Q: The target is the putative HNH nuclease YajD from Bacillota: MAIKKQCSKIGCKNLIPRNQKPPYCKEHINEFKQLTSRNRQIQKDEYDEFYSSTPWKKMRAYILSKHNYMCAECKERGELQFADTVHHKQPIREPEGWELRLVESNLVPLCRSCHNKAHREKGGNYNG

The starting binder is this nanobody: QVQLVESGGGSVQPGGSLRLSCVVSGYTSGIPAMGWFRQVPGKGLEWVSGIVLNTGNTYYADSVKGRFTISQDNAKNTVYLQMNSLKPEDTAMYYCAALYVDIDDGRAYLYWGKGTQVTVSS

The predicted pose of the binder on its target:
Amino acid sequence: MAIKKQCSKIGCKNLIPRNQKPPYCKEHINEFKQLTSRNRQIQKDEYDEFYSSTPWKKMRAYILSKHNYMCAECKERGELQFADTVHHKQPIREPEGWELRLVESNLVPLCRSCHNKAHREKGGNYNG
Amino acid sequence: QVQLVESGGGSVQPGGSLRLSCVVSGYTSGIPAMGWFRQVPGKGLEWVSGIVLNTGNTYYADSVKGRFTISQDNAKNTVYLQMNSLKPEDTAMYYCAALYVDIDDGRAYLYWGKGTQVTVSS
């Protein structure tokens, strides 16, 4: 007799084998497969397109120029260092950050060291 | 492609003066900022001074304020560091750096010269 668990779709009470991966019943497995495959491809294409887009390149140049090409976090510590990137405070891979992808208040010029530190503290290593 | 050549280093007694030059060659369009760094053996690079070329804004580390002056001559693609009232603590290899912003990929890159030695001693 196989041990069963509930389907992972919210509100679904269908039972599936405990070891089943992905953990969705027959009614929800195809929706999961289609959504996961399509969303991954679309999101990758959208992010690649954004970072190569003219609006982003212009905004990045504007932010660098507005801050005199200095790293903002180094400046806060009383240190001086050139910025070589513009960092999104809210990552654009999240819905809130995507809406703020070209909003100046979500953008900060950073040097390589401060940019790498910001990515490590947010649990990702190259989220753009 | 971008090349930076420093000159003007040498030996001088405390209280003396030197003027460093950094000549930029190669593809010079797209360089909005330049600066000077220095390195004492066994220590990391220390930022000394910077200049934003299109605005003329200048920046200095606290240790050199009032003694060093960064300036530019756009006609010669050259940035200068006038160093007055030199101290033994200013002894270091001095490097010119240029921040290049590539219009096509939108990224910023730092280019470095090979350095010029400054020695301040009795």

A: All structures and binding outcomes discussed here are computed predictions, not measurements.

Q: With residues numbered sequentially along each chain, the first trial changes the binder's leucine 99 to isoleucine and leucine 110 to tyrosine, both in CDR3. What happens?

A: The pair is predicted to impair binding. In the starting design, Leu99 rests against the target's Tyr69 and Leu110 against its Phe82. The variant has no reliable bound pose, and this trial alone cannot separate the mutations. The starting design remains the parent sequence, on which the next trial builds.

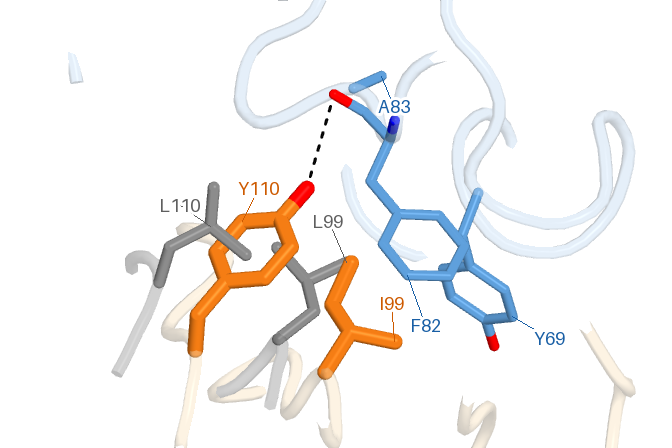
Leucine 99 to isoleucine and leucine 110 to tyrosine, with old side chains gray, new ones orange, and the target's Tyr69, Phe82 and Ala83 blue. Only one of the repeated predictions is pictured each time, with dashes for its possible hydrogen bonds; a bond that most other predictions lack is treated as absent in the text.

Q: What about glycine 106 to aspartate, also in CDR3?

A: Predicted affinity is about the same, so glycine stays. The pose shifts, and this residue's backbone hydrogen bond moves from the target's Arg60 to its Thr85. The binder's Asp104 trades a backbone hydrogen bond to target Lys57 for a salt bridge, binder Ile103 settles against that lysine, and binder Arg107 pairs with target Asp84. The rearrangement brings no clear advantage.

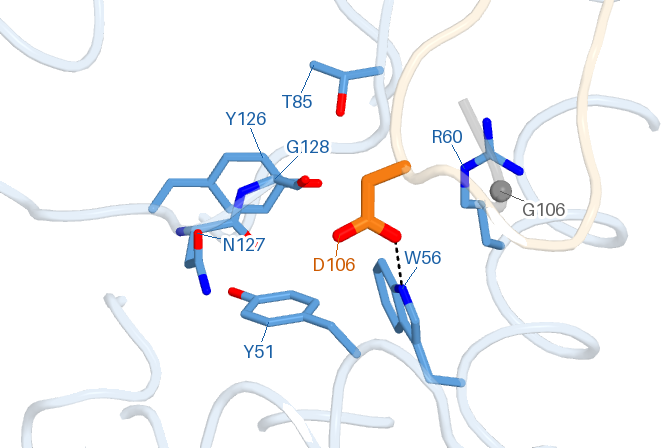
Glycine 106 to aspartate near target Arg60 and Thr85, with the old binder laid onto the new pose.

Q: And glycine 35 to leucine in CDR1, with aspartate 105 to glutamine in CDR3?

A: Predicted affinity falls sharply, and neither mutation is kept. In the parent sequence, Gly35 just grazes the target's Phe82, while Asp105 makes a backbone hydrogen bond to its Arg60. The variant cannot be placed with confidence. Leucine may crowd a spot where glycine needs almost no room, though the glutamine could contribute too.

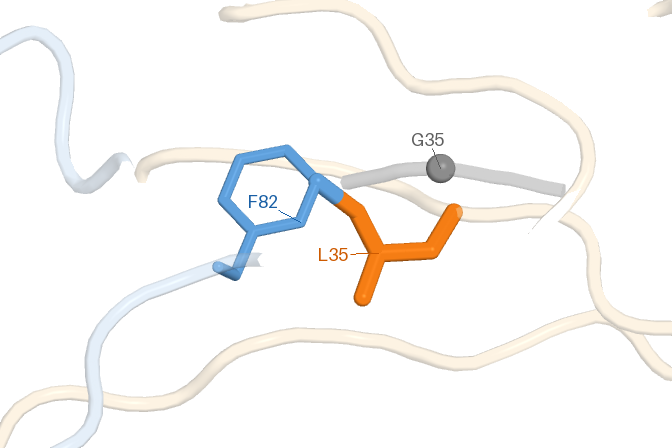
Glycine 35 to leucine beside the target's Phe82.

Q: How does aspartate 105 to tryptophan fare on its own?

A: It leaves predicted binding essentially unchanged and is not kept. Tryptophan only brushes the target's Arg60, and backbone hydrogen bonding to that arginine passes from binder residues 105 and 106 to Ile103. The binder's Asp104 switches to a salt bridge with target Lys57, and its Ala33 loses contact with target Tyr69. Position 105 seems able to accept a very different side chain.

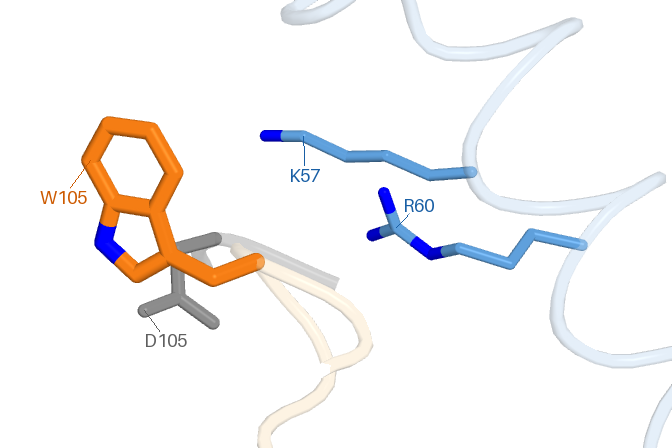
Aspartate 105 to tryptophan, with the target's Lys57 and Arg60.

Q: What does leucine 110 to tyrosine do alone?

A: It is predicted to impair binding, so leucine stays. Leu110 lies against the target's Phe82, whereas the tyrosine variant has no dependable pose. A rigid ring with a polar hydroxyl may fit this hydrophobic contact poorly. This mutation could account for the first trial's result, although that does not show that isoleucine at 99 is harmless.

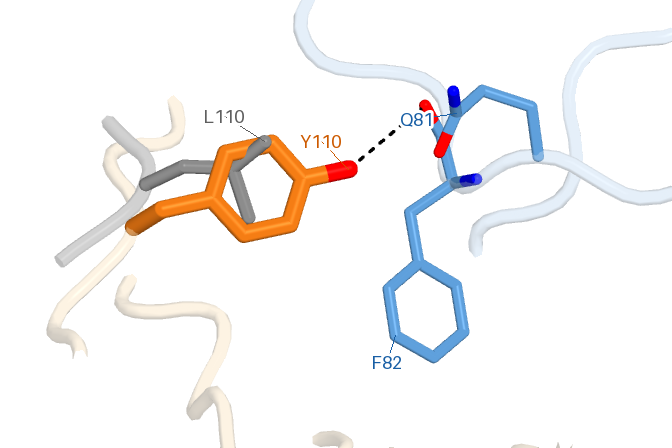
Leucine 110 to tyrosine beside the target's Gln81 and Phe82.

Q: The next trial changes alanine 108 to serine in CDR3. What follows?

A: Predicted affinity rises, and Ser108 enters the parent sequence. Like alanine, serine sits against the target's Asp84, but it adds a hydrogen bond to the backbone of target Ala83 and a backbone-to-backbone bond with Asp84. A small hydroxyl-bearing side chain plausibly suits this polar spot. Nearby, binder Arg107 gains a salt bridge with Asp84, and binder Asp104 exchanges its backbone bond to target Lys57 for a salt bridge, while binder Ala33 loses contact with target Tyr69.

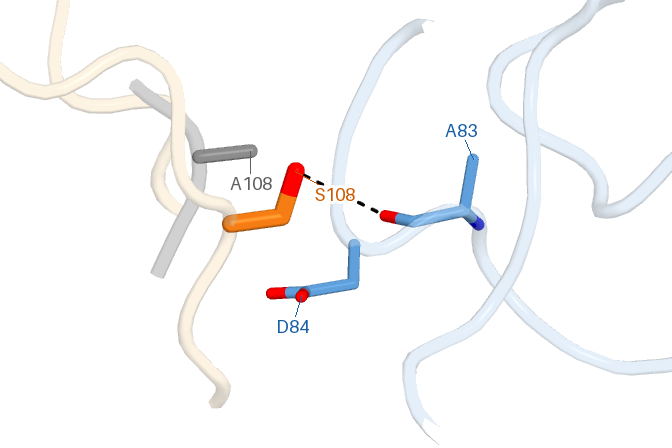
Alanine 108 to serine, with the target's Ala83 and Asp84.

Q: What about valine 52 to threonine in CDR2, together with serine 108 to glycine?

A: They are predicted to impair binding severely and are both dropped. Val52 normally nestles against the target's Asn68 and Tyr69, and Ser108 bonds with its Ala83 and Asp84. No trustworthy pose emerges for the variant. Threonine puts a hydroxyl in place of a methyl group, while glycine removes a hydroxyl and loosens the backbone, so either could be responsible.

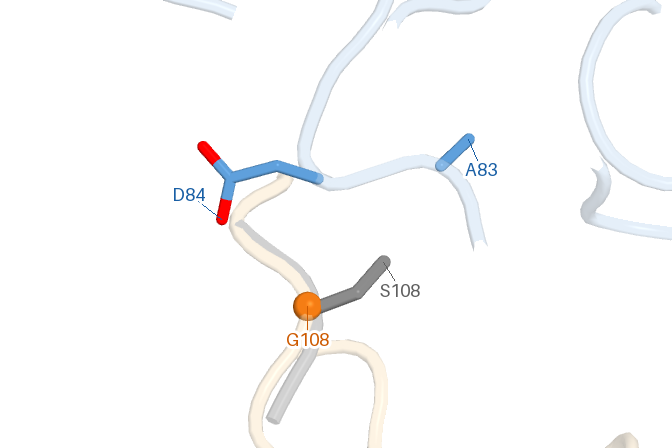
Serine 108 to glycine beside the target's Ala83 and Asp84.

Q: And isoleucine 103 to valine in CDR3?

A: Predicted affinity holds steady, and the parent sequence keeps isoleucine. Both residues lean on the target's Lys57 and make a backbone hydrogen bond to its Arg60, so isoleucine's extra carbon appears to add little.

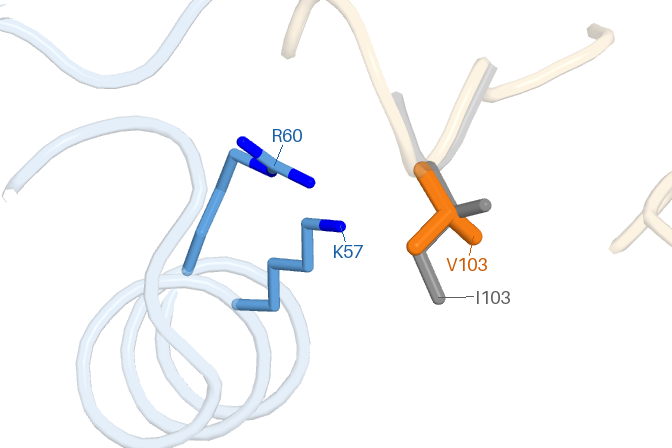
Isoleucine 103 to valine, with the target's Lys57 and Arg60.

Q: What comes of asparagine 57 to isoleucine in CDR2, with aspartate 105 to arginine?

A: The pair is predicted to improve binding, and both are carried forward. Binder Asn57 has a hydrogen bond to target Asn68, which isoleucine only skims. Asp105 has no stable target contact by this stage, and arginine makes just a glancing one with target Lys57.

Elsewhere, the binder's Ala33, Phe37 and Tyr59 gain packing against the target's Tyr69, Gln81 and Met70, respectively. The salt bridges from binder Asp104 and Arg107 disappear, as does the bond from binder Ser108 to target Ala83. Better packing may outweigh those polar losses, but neither mutation can be credited alone.

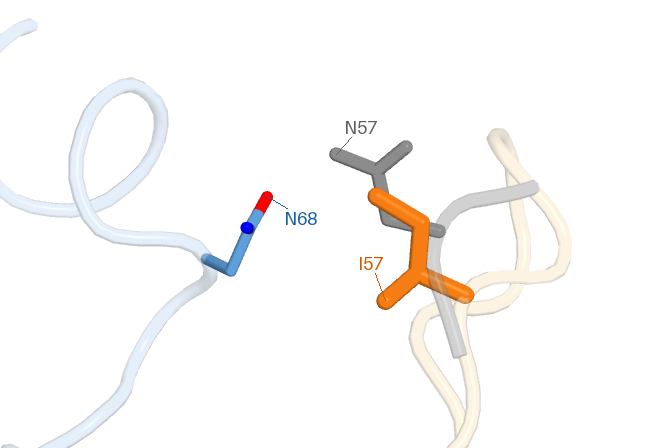
Asparagine 57 to isoleucine beside the target's Asn68.

Q: How about proline 32 to alanine in CDR1, plus leucine 110 to methionine?

A: Predicted affinity rises, and both join the parent sequence. Alanine keeps proline's contact with the target's Tyr69, and methionine keeps leucine's with its Phe82. Binder Val101 now reaches target Leu64, while binder Ala33 and Leu99 lose contact with Tyr69 and Phe82, respectively. Flexible, nonpolar methionine may adapt to Phe82 in a way tyrosine cannot, but the gain could equally come from replacing the proline.

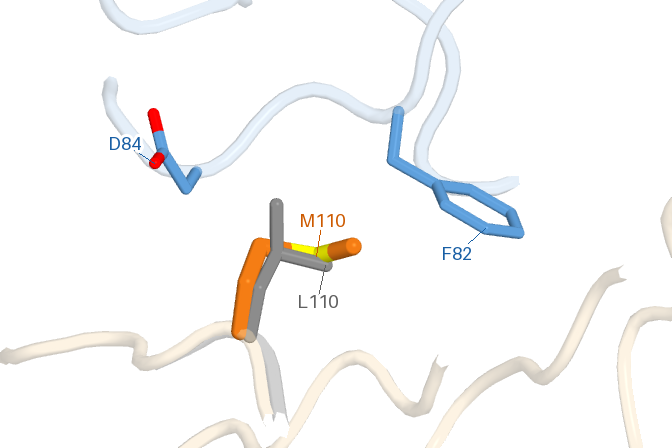
Leucine 110 to methionine, with the target's Phe82 and Asp84.

Q: What does valine 101 to methionine do in CDR3?

A: This mutation is predicted to impair binding, so valine stays. Methionine retains valine's contacts with the target's Leu64 and Tyr69 and also reaches its Ala61, so the contacts do not explain the loss. One possibility is that a long, flexible chain costs more to hold still than compact valine.

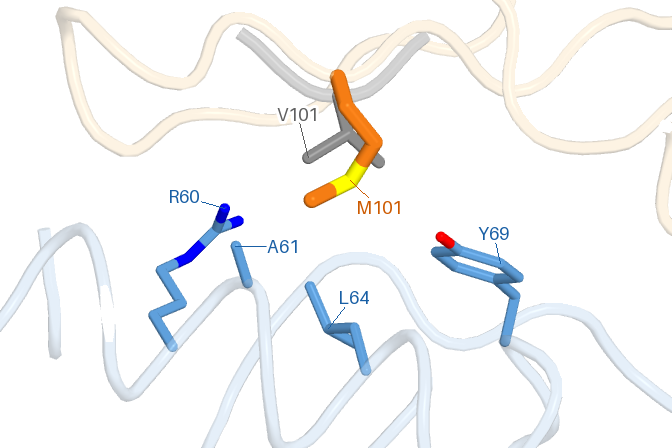
Valine 101 to methionine among the target's Arg60, Ala61, Leu64 and Tyr69.

Q: And methionine 34 to valine in CDR1?

A: There is no clear change in predicted affinity, and methionine is retained. Either residue makes only marginal contact with the target's Phe82. Binder Phe37 loses its packing against target Gln81, apparently at little cost.

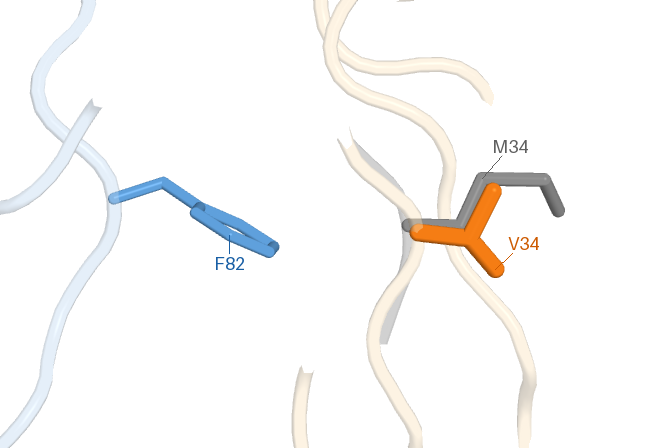
Methionine 34 to valine near the target's Phe82.

Q: What if methionine 34 to valine is combined with isoleucine 103 to valine?

A: Predicted binding again stays level, leaving the parent sequence as it is. Binder residue 34 remains at the fringe of target Phe82, and valine at 103 preserves the contact that isoleucine now makes with target Ala61. Both positions seem to tolerate a smaller hydrophobic residue.

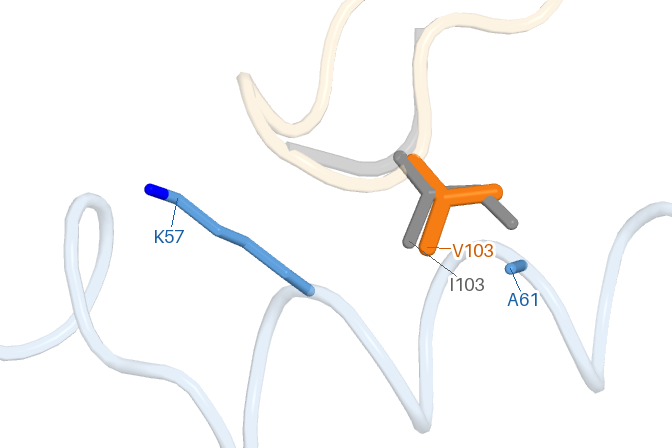
Isoleucine 103 to valine, with the target's Lys57 and Ala61.

Q: What happens with glycine 35 to isoleucine?

A: Predicted affinity falls, and glycine stays. Isoleucine presses against the target's Phe82, which glycine hardly reaches, and binder Leu99 also gains contact with that ring. However, the binder's framework gives ground: Phe37 loses the target's Gln81 and Phe82, and Trp47 loses its Met70. Bulk at 35 probably displaces more useful packing, which would also fit the earlier trial with leucine here.

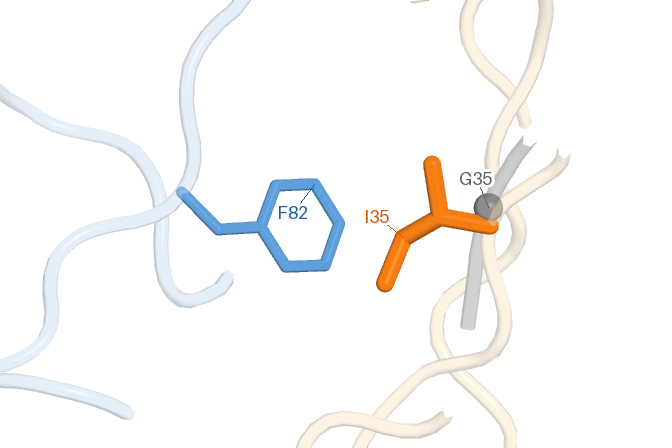
Glycine 35 to isoleucine beside the target's Phe82.

Q: How does serine 108 to glutamate fare?

A: It is predicted to impair binding greatly, so serine is kept. In the current parent sequence, Ser108 hydrogen-bonds to the target's Arg60 and rests against its Asp84. Glutamate instead forms a salt bridge with Arg60 and touches target Leu64. Meanwhile, the binder's Phe37, Leu99 and Val101 lose their contacts with the target's Gln81, Asp84 and Leu64, respectively. The longer side chain may disrupt neighboring packing and bring negative charge too near Asp84, outweighing the salt bridge.

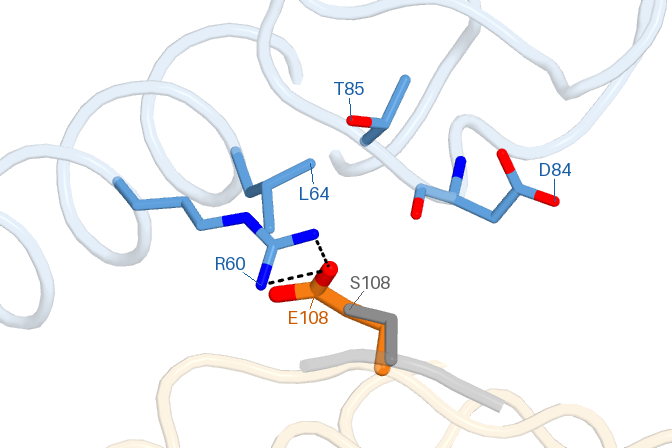
Serine 108 to glutamate among the target's Arg60, Leu64, Asp84 and Thr85.

Q: What about valine 52 to tyrosine with isoleucine 57 to lysine, both in CDR2?

A: Predicted affinity falls steeply, and neither is adopted. Val52 fits against the target's Asn68 and Tyr69, with Ile57 at the edge of Asn68, but the variant's placement is too uncertain to assign contacts. Tyrosine may be too large, or lysine's charge unwelcome. Both trials that replace Val52 fare badly, suggesting a preference for a compact nonpolar residue, though neither isolates it.

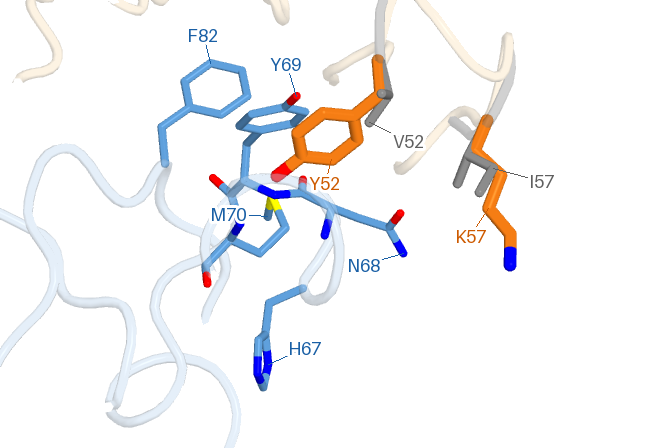
Valine 52 to tyrosine and isoleucine 57 to lysine near target Asn68, Tyr69 and Met70, with the variant laid onto the earlier design's pose.

Q: And tyrosine 109 to arginine in CDR3?

A: This mutation is predicted to improve binding and becomes part of the parent sequence. Neither tyrosine nor arginine makes a lasting contact with the target, so the contacts offer no explanation. An indirect effect on loop shape or overall charge is possible.

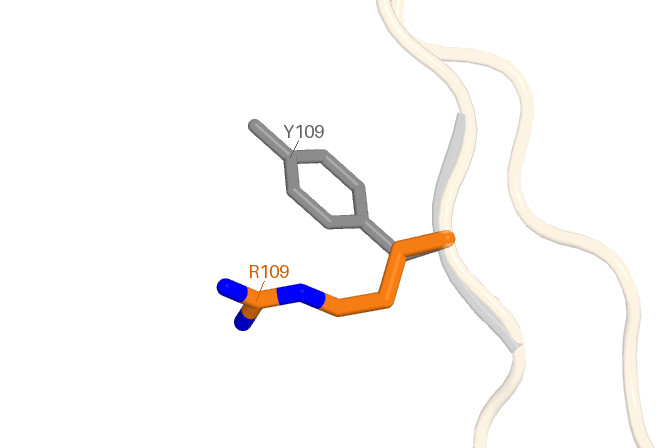
Tyrosine 109 to arginine, with no target residue close enough to be drawn.

Q: Which design comes out best overall?

A: The best is the one carrying that arginine: QVQLVESGGGSVQPGGSLRLSCVVSGYTSGIAAMGWFRQVPGKGLEWVSGIVLNTGITYYADSVKGRFTISQDNAKNTVYLQMNSLKPEDTAMYYCAALYVDIDRGRSRMYWGKGTQVTVSS

It combines proline 32 to alanine, asparagine 57 to isoleucine, aspartate 105 to arginine, alanine 108 to serine, tyrosine 109 to arginine and leucine 110 to methionine. Its predicted binding is far better than the starting design's, and its interface is modeled with confidence.

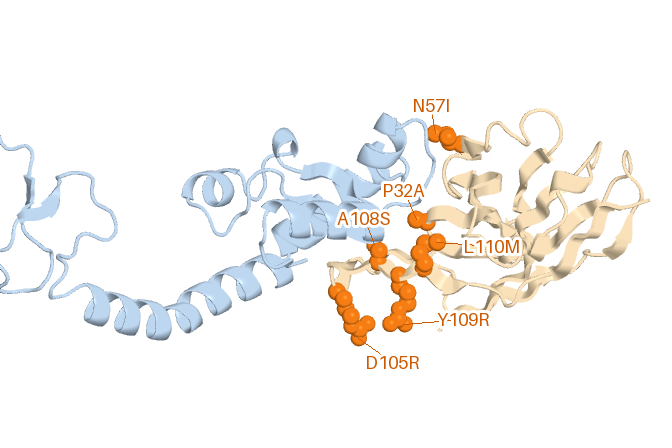
The whole final complex, with the target pale blue, the binder pale orange, and side chains that differ from the start as orange spheres.

Q: So what does this target want from a binder?

A: The predictions favor close hydrophobic packing around the target's loop residues Tyr69 and Phe82. The binder's Ala32, Val52, Leu99 and Val101 meet Tyr69, while its Ala33, Phe37, Trp47 and Met110 surround Phe82. Its aromatic Trp47 and Tyr59 cover target Met70 and Leu80, and Tyr59 hydrogen-bonds to target Asn68. Along the target's helix, binder Val101 and Ile103 touch Leu64 and Ala61, and binder Asp104 and Gly106 make backbone hydrogen bonds to Lys57 and Arg60.

In the binder, the favored choices are glycine at 35, compact valine at 101 and probably 52, small polar serine at 108, a flexible nonpolar chain at 110 and, for unclear reasons, arginine at 109. Positions 34, 103 and 105 allow some variation. The predictions argue against bulk at 35, methionine at 101, glutamate at 108 and tyrosine at 110, and against gaining a salt bridge at the expense of the surrounding packing.